The target is a bacterial 2-amino-4-hydroxy-6-hydroxymethyldihydropteridine pyrophosphokinase, an enzyme of folate synthesis. The site spans two helical stretches and their neighbouring loops, mixing hydrophobic and charged side chains. The binder is a 115-residue nanobody, numbered sequentially along its chain rather than by an antibody scheme. All structures and outcomes here are computed predictions, with no binding measurements behind them.

Target sequence: MMSSGCRTCSINTQARRPERLFGTRSFVRDCMVIAYIGMGSNIGDGKRTLQDAWKFIGDLDDITLSRLSSPYLSAPVDMVSQHWFTNAVGVVSTSLGPLELLHTLLEVEAVFGRTRSETGFGYQDRSLDLDLLYFQEVVMDTPELILPHPHVGKRLFVLEPLAEVTPDFTVLATGVTVSQMIQELQQSVHRGESKKQEISKSFW

Starting nanobody: QVQLQESGGGLVQAGGSLRLSCAVSGITVDDSLLYWYRQAPGKQRELVAIIFRTGIRFYADSAKGRFTISRDNTKNTVYLQMDNLKPEDTAVYYCNAGNDEDEYWGQGTQVTVSS

Backbone model:
Amino acid sequence: MMSSGCRTCSINTQARRPERLFGTRSFVRDCMVIAYIGMGSNIGDGKRTLQDAWKFIGDLDDITLSRLSSPYLSAPVDMVSQHWFTNAVGVVSTSLGPLELLHTLLEVEAVFGRTRSETGFGYQDRSLDLDLLYFQEVVMDTPELILPHPHVGKRLFVLEPLAEVTPDFTVLATGVTVSQMIQELQQSVHRGESKKQEISKSFW
Amino acid sequence: QVQLQESGGGLVQAGGSLRLSCAVSGITVDDSLLYWYRQAPGKQRELVAIIFRTGIRFYADSAKGRFTISRDNTKNTVYLQMDNLKPEDTAVYYCNAGNDEDEYWGQGTQVTVSS
Repeated sequence: MMSSGCRTCSINTQARRPERLFGTRSFVRDCMVIAYIGMGSNIGDGKRTLQDAWKFIGDLDDITLSRLSSPYLSAPVDMVSQHWFTNAVGVVSTSLGPLELLHTLLEVEAVFGRTRSETGFGYQDRSLDLDLLYFQEVVMDTPELILPHPHVGKRLFVLEPLAEVTPDFTVLATGVTVSQMIQELQQSVHRGESKKQEISKSFW
Repeated sequence: QVQLQESGGGLVQAGGSLRLSCAVSGITVDDSLLYWYRQAPGKQRELVAIIFRTGIRFYADSAKGRFTISRDNTKNTVYLQMDNLKPEDTAVYYCNAGNDEDEYWGQGTQVTVSS
């Protein structure tokens, strides 16, 4: 499929031409695309961690911050853990490809793990989890990356902040809206097929 | 086995420039996160800049617009170009490399910015 605009950055090649039939990579790199990032922390001050991560991401090359949801809090799921979970969804625009963005997010996680270790003054490890939820309408199923993220529809702590930042969010391939995903999760709990997920919207 | 050696520090007047180098051996600069930190007298060590494996860069607020991190894979070296230096930039500058499991530090190079 030949790209006619920036929104088709899923085309790996690029420009068309003969000896000039194949384009250069510069054409692909002129596209800015929307990506949805799930953000989570369950150690220490989760709100502070997510705010710091959001600012950090915005200071990286080739990524522009668009919107960040409120923080959503949930009680520990595992009785061994005593830490509350803090989750949010962020919307960015980027010229990176989906794997480049994934690898960047993994490296940001590493930086935040190192920063706590480097100070040596923290009394708790800071935990930062970053998930690539959606990358425009790209669909991928590879060992490295599955898009859309396979667990979005099962996690209220993703769906609620997603609905906050994009109330009419719709999975292009299926036509399913975020509201319908929340309704289905609620019905699944009612049918006894899923555990009830308790979360509360907070503020920064 | 892994060694990081900083160089290029020195005394410079405010408004001047310096280029720090970090020669790396035992690992490759394109397969690690590479950091510049600094520590002023009586202060905690602080992050200045990062270059990611992908080549994406981060700068602390104090460095934005004045400092540039870069690397040369053929020389296995990381650089910090520092422009428009201020007395507040006076510190020992450290190169740091690490992956999830390992962290390596250089010995540092002194930068002194006179007013």

The first variant changes two CDR2 residues, Ile56 to Leu and Phe58 to Thr, and is predicted to be severely damaging. Originally, Ile56 rests against the target's Leu60, Asp61, Leu96 and Thr104, while Phe58 covers its Phe56, Asp59 and Leu60. The variant has no reliable placement on the target. Losing the large ring is a plausible cause, but the two swaps cannot be separated here.

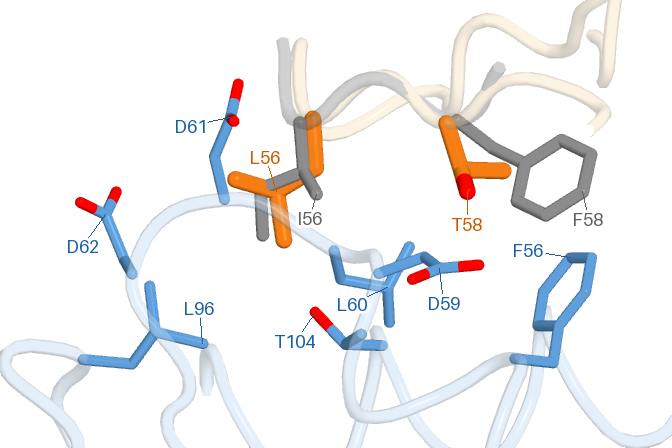
Ile56 to Leu and Phe58 to Thr near target Phe56, Leu60 and Leu96, with old side chains gray, new ones orange and target residues blue. Here and below, any dashes link polar atoms that lie close in one sampled model; some don't hold up in repeat predictions, and the text doesn't count them.

Phe52 to Asp, also in CDR2, is expected to reduce affinity sharply. The phenyl ring lies among the target's Phe56, Leu60, Thr104, Glu107 and Val108, and with aspartate no convincing complex emerges. A carboxylate is probably costly to bury in this greasy patch, particularly beside a glutamate.

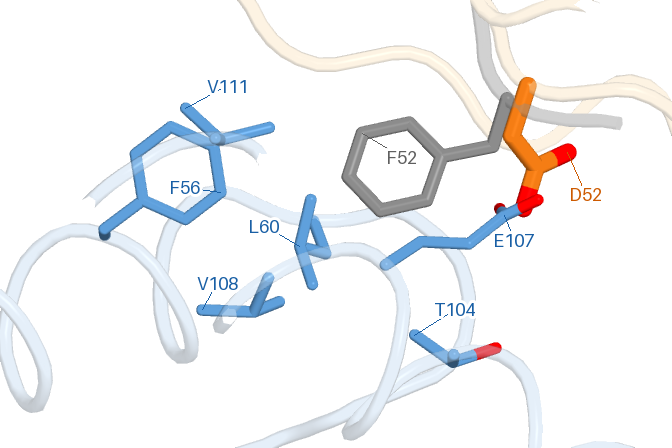
Phe52 to Asp, laid onto the earlier pose, with target Phe56, Leu60, Glu107 and Val108.

Phe52 to His also underperforms badly in silico, leaving the binding pose uncertain. Histidine keeps a flat ring, but a smaller, polar one, which suggests that aromaticity alone cannot satisfy this patch.

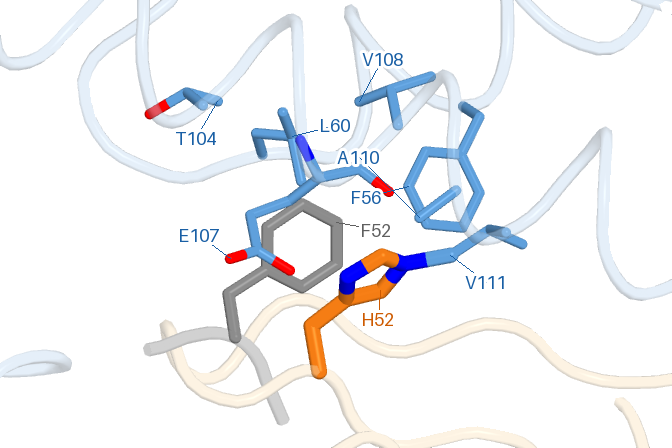
Phe52 to His among target Phe56, Leu60, Thr104 and Val108.

Combining Phe52 to His with Arg57 to Tyr is predicted to be very damaging as well. In the starting design, CDR2's Arg57 holds target Asp61 through a salt bridge and a backbone hydrogen bond. This variant yields no dependable pose. Since histidine does that by itself, we learn only that tyrosine fails to rescue it.

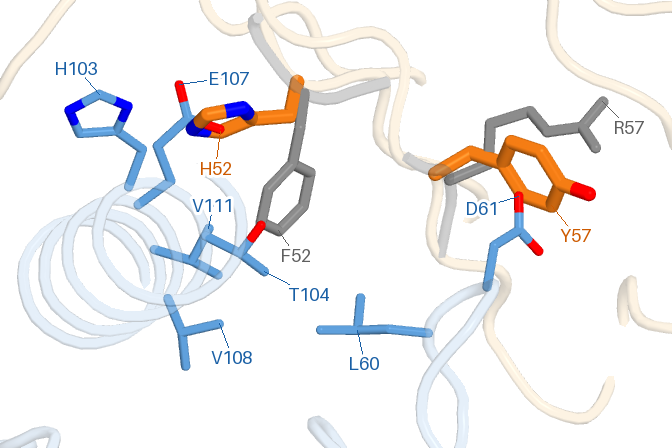
Phe52 to His and Arg57 to Tyr, laid onto the earlier pose, near target Leu60, Asp61 and Val108.

In CDR1, Tyr35 to Phe is predicted to be tolerated. Removing the hydroxyl costs a hydrogen bond to target Arg114, but the ring stays against that residue and also meets Val111. Elsewhere, the nanobody's Asp100 gains contact with target Ala110, and its Arg45 loses a salt bridge to target Glu118. The changes seem to cancel, and the starting design stays ahead by default.

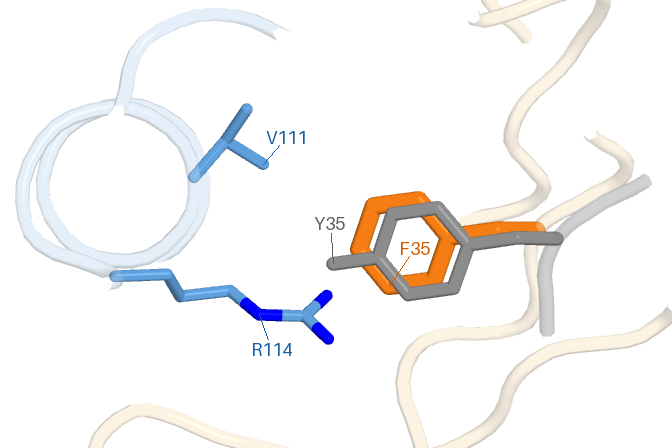
Tyr35 to Phe beside target Val111 and Arg114.

Tyr35 to Phe together with Arg57 to Asn is expected to reduce affinity. Phe35 again leans on target Arg114 without the hydrogen bond, while Asn57 only grazes target Asp59, Leu60 and Asp61, losing arginine's salt bridge and backbone bond. Because Phe35 alone is neutral, the asparagine is the likelier culprit.

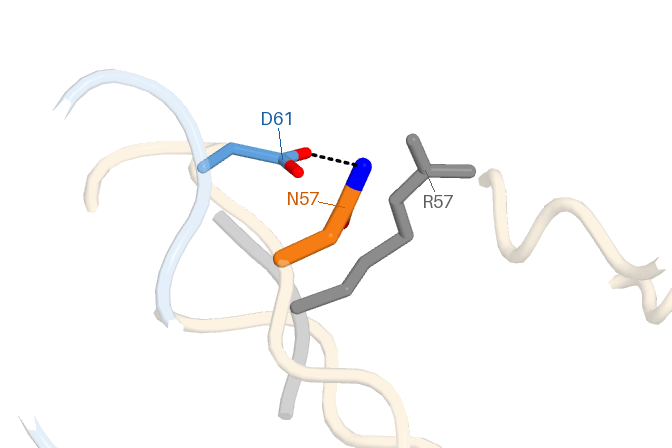
Arg57 to Asn next to target Asp61.

With Phe52 to Trp, predicted binding falls steeply and no credible pose remains. Tryptophan is aromatic and largely hydrophobic, so the likely trouble is its bulk in the space between target Phe56 and Val108.

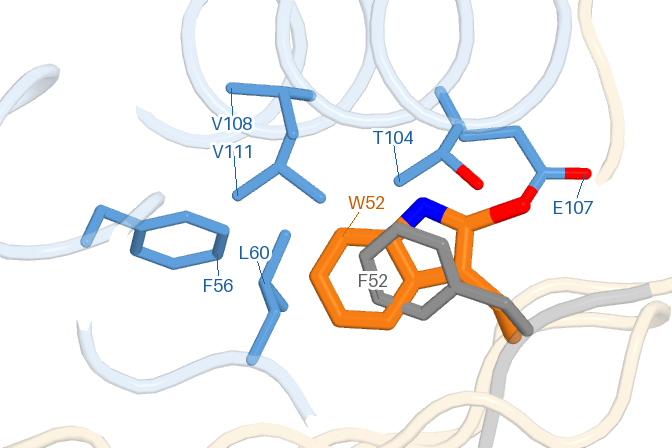
Phe52 to Trp among target Phe56, Leu60, Val108 and Val111.

Arg57 to Leu underperforms in silico. A main-chain hydrogen bond to target Asp61 is still present, but leucine cannot form the salt bridge. Together with the asparagine result, this suggests that a positive side chain is useful beside that acidic loop.

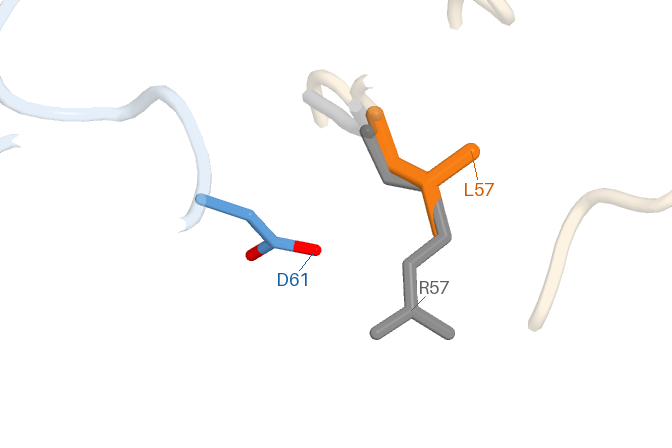
Arg57 to Leu beside target Asp61.

The pair Phe52 to Met and Phe58 to His is predicted to be damaging, though less so than the earlier swaps at 52. Met52 keeps target Phe56, Leu60 and Glu107 but loses Thr104 and Val108. His58 keeps target Phe56 and Leu60 but loses Asp59. The nanobody's Arg45 also gives up its salt bridge. Both replacements appear to cover less surface, and either could be responsible.

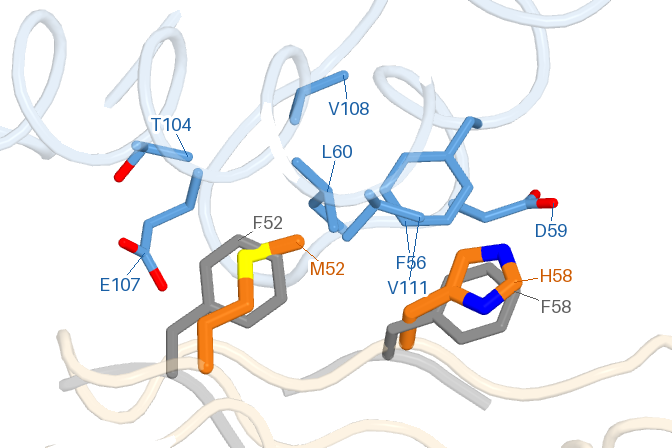
Phe52 to Met and Phe58 to His near target Phe56, Asp59, Leu60 and Val108.

Phe58 to Ala is expected to reduce affinity drastically, and the nanobody no longer docks convincingly. A methyl group presumably cannot replace a ring spread over target Phe56, Asp59 and Leu60. This also makes Thr58 a reasonable suspect in the first variant.

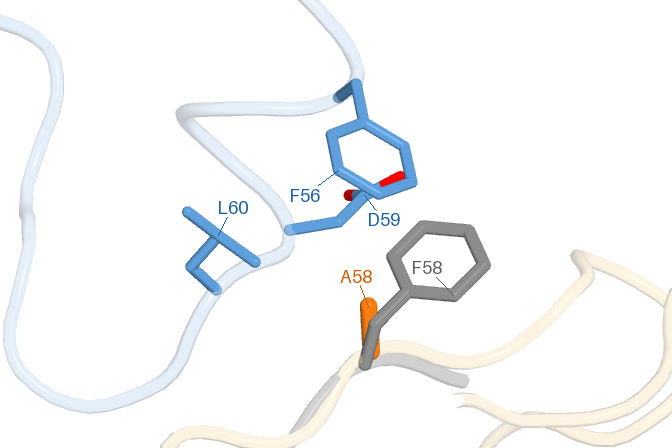
Phe58 to Ala facing target Phe56, Asp59 and Leu60.

Ile56 to Val outperforms the starting design in silico. Valine retains the contacts with target Leu60, Leu96 and Thr104 and drops the one with Asp61. Nearby, the nanobody's Thr54 now touches target His103 and hydrogen bonds to Thr104. Trimming one carbon may let CDR2 settle more closely against the helix. This becomes the best design so far, and the following variants carry Val56.

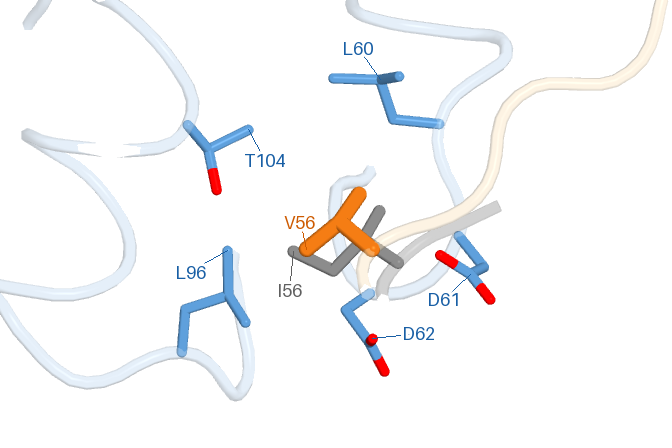
Ile56 to Val near target Leu60, Asp61, Leu96 and Thr104.

Phe58 to Trp is predicted to be tolerated, with no clear gain, so phenylalanine stays. The indole covers the same target residues, Phe56, Asp59 and Leu60. Unlike position 52, this spot apparently has room for a larger ring.

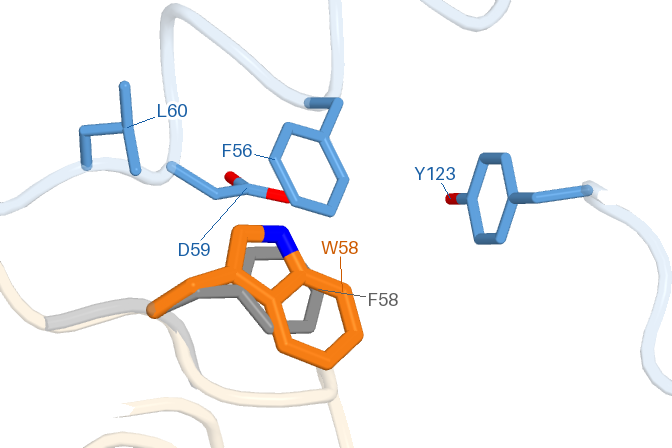
Phe58 to Trp with target Phe56, Asp59, Leu60 and Tyr123.

In CDR3, Asn99 to Arg leaves expected affinity about the same and is not kept. Asparagine only brushes target Arg114, and arginine finds no lasting partner, so the position seems peripheral.

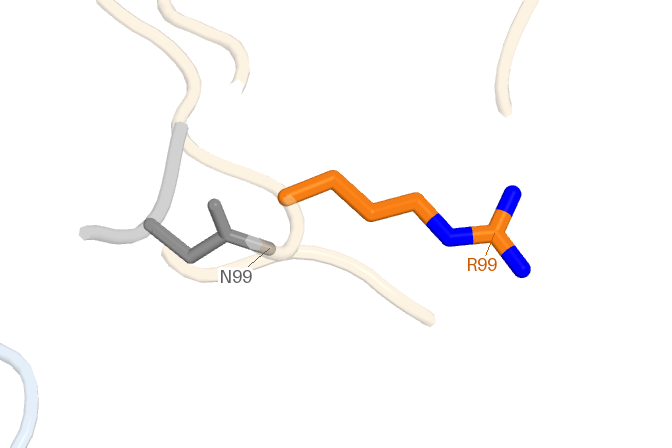
Asn99 to Arg, with the old binder laid onto the new pose and no target residue close enough to draw.

Leu33 to His, in CDR1, underperforms the best design so far in silico. Both side chains lie against target Glu107, so the direct contact explains little. The nanobody's Phe52 gains target Val111, but its framework Tyr37 loses a hydrogen bond to target Arg114 and contact with Thr119. A shift in how the nanobody sits may account for the drop.

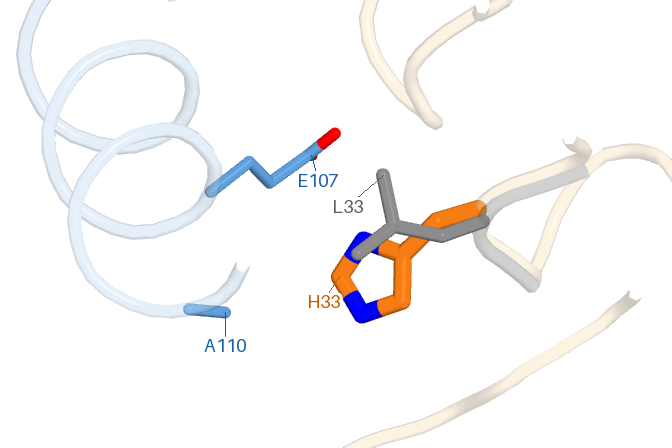
Leu33 to His near target Glu107 and Ala110.

Asp100 to Glu, in CDR3, is predicted to be neutral. Aspartate skims target Ala110, Gly113, Arg114 and Thr115, whereas the longer glutamate rests on Ala110. The nanobody's Glu103 also picks up a hydrogen bond to target Ser117. These extra contacts bring no clear benefit, and Asp100 stays.

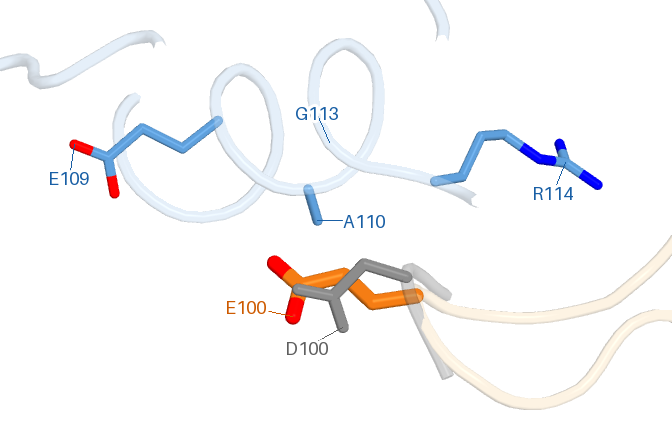
Asp100 to Glu near target Ala110, Gly113 and Arg114.

Leu33 to Arg with Arg53 to Ile is expected to enhance affinity, and both swaps are kept. Arg33 forms a salt bridge with target Glu107, which leucine merely touched. In CDR2, Ile53 preserves arginine's backbone hydrogen bond and close contact with that glutamate. The nanobody's Thr54 adds a backbone bond to it too, and Phe52 reaches target Val111, while Tyr37 and Trp105 lose touch with target Thr119. Position 33 may be a better place from which to offer Glu107 a positive charge, but neither swap is tested alone.

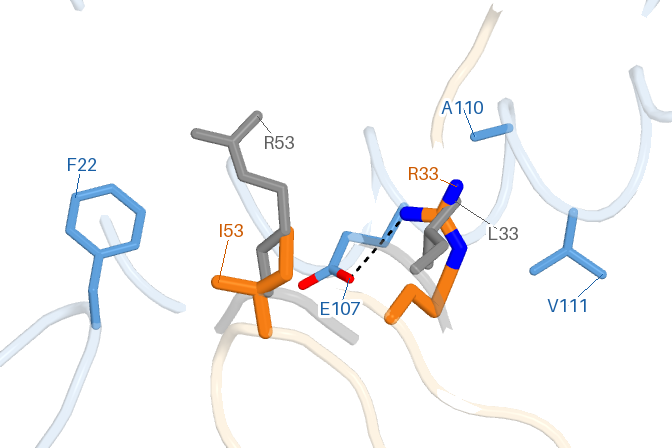
Leu33 to Arg and Arg53 to Ile around target Phe22, Glu107, Ala110 and Val111.

That variant is the best overall. With Leu33 to Arg, Arg53 to Ile and Ile56 to Val, it far outperforms the starting design in silico and has a confidently modelled interface.

Final nanobody: QVQLQESGGGLVQAGGSLRLSCAVSGITVDDSRLYWYRQAPGKQRELVAIIFITGVRFYADSAKGRFTISRDNTKNTVYLQMDNLKPEDTAVYYCNAGNDEDEYWGQGTQVTVSS

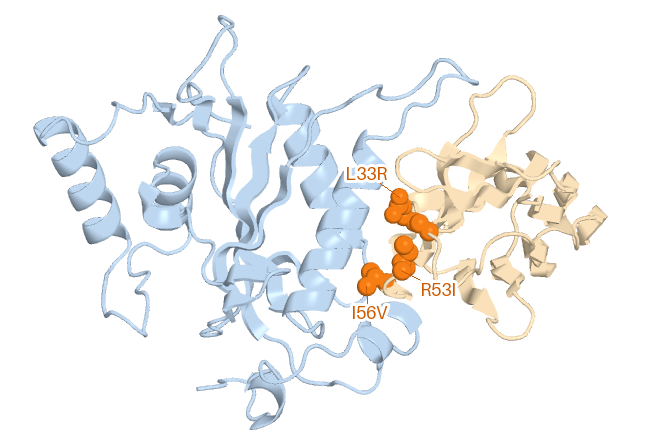
The final complex, with the target pale blue, the nanobody pale orange and the side chains that differ from the start as orange spheres.

For this target, the predictions favor a hydrophobic CDR2 over the patch formed by the target's Phe56, Leu60, Leu96, Val108 and Val111. The nanobody wants phenylalanine at 52, a large aromatic such as phenylalanine or tryptophan at 58, and the compact valine at 56.

Around that core, they favor arginines facing the target's acids: Arg33, paired with Ile53, at Glu107, and Arg57 at Asp61, although the final model shows Arg57 hydrogen bonding there without its earlier salt bridge. The nanobody's Tyr35, Tyr37, Asn96 and Glu103 surround target Arg114, with the hydroxyl at 35 dispensable on its own, and the swaps tried at 99 and 100 make little difference. Avoid charged, polar or oversized residues at 52, small ones at 58, leucine or probably asparagine at 57, and histidine at 33.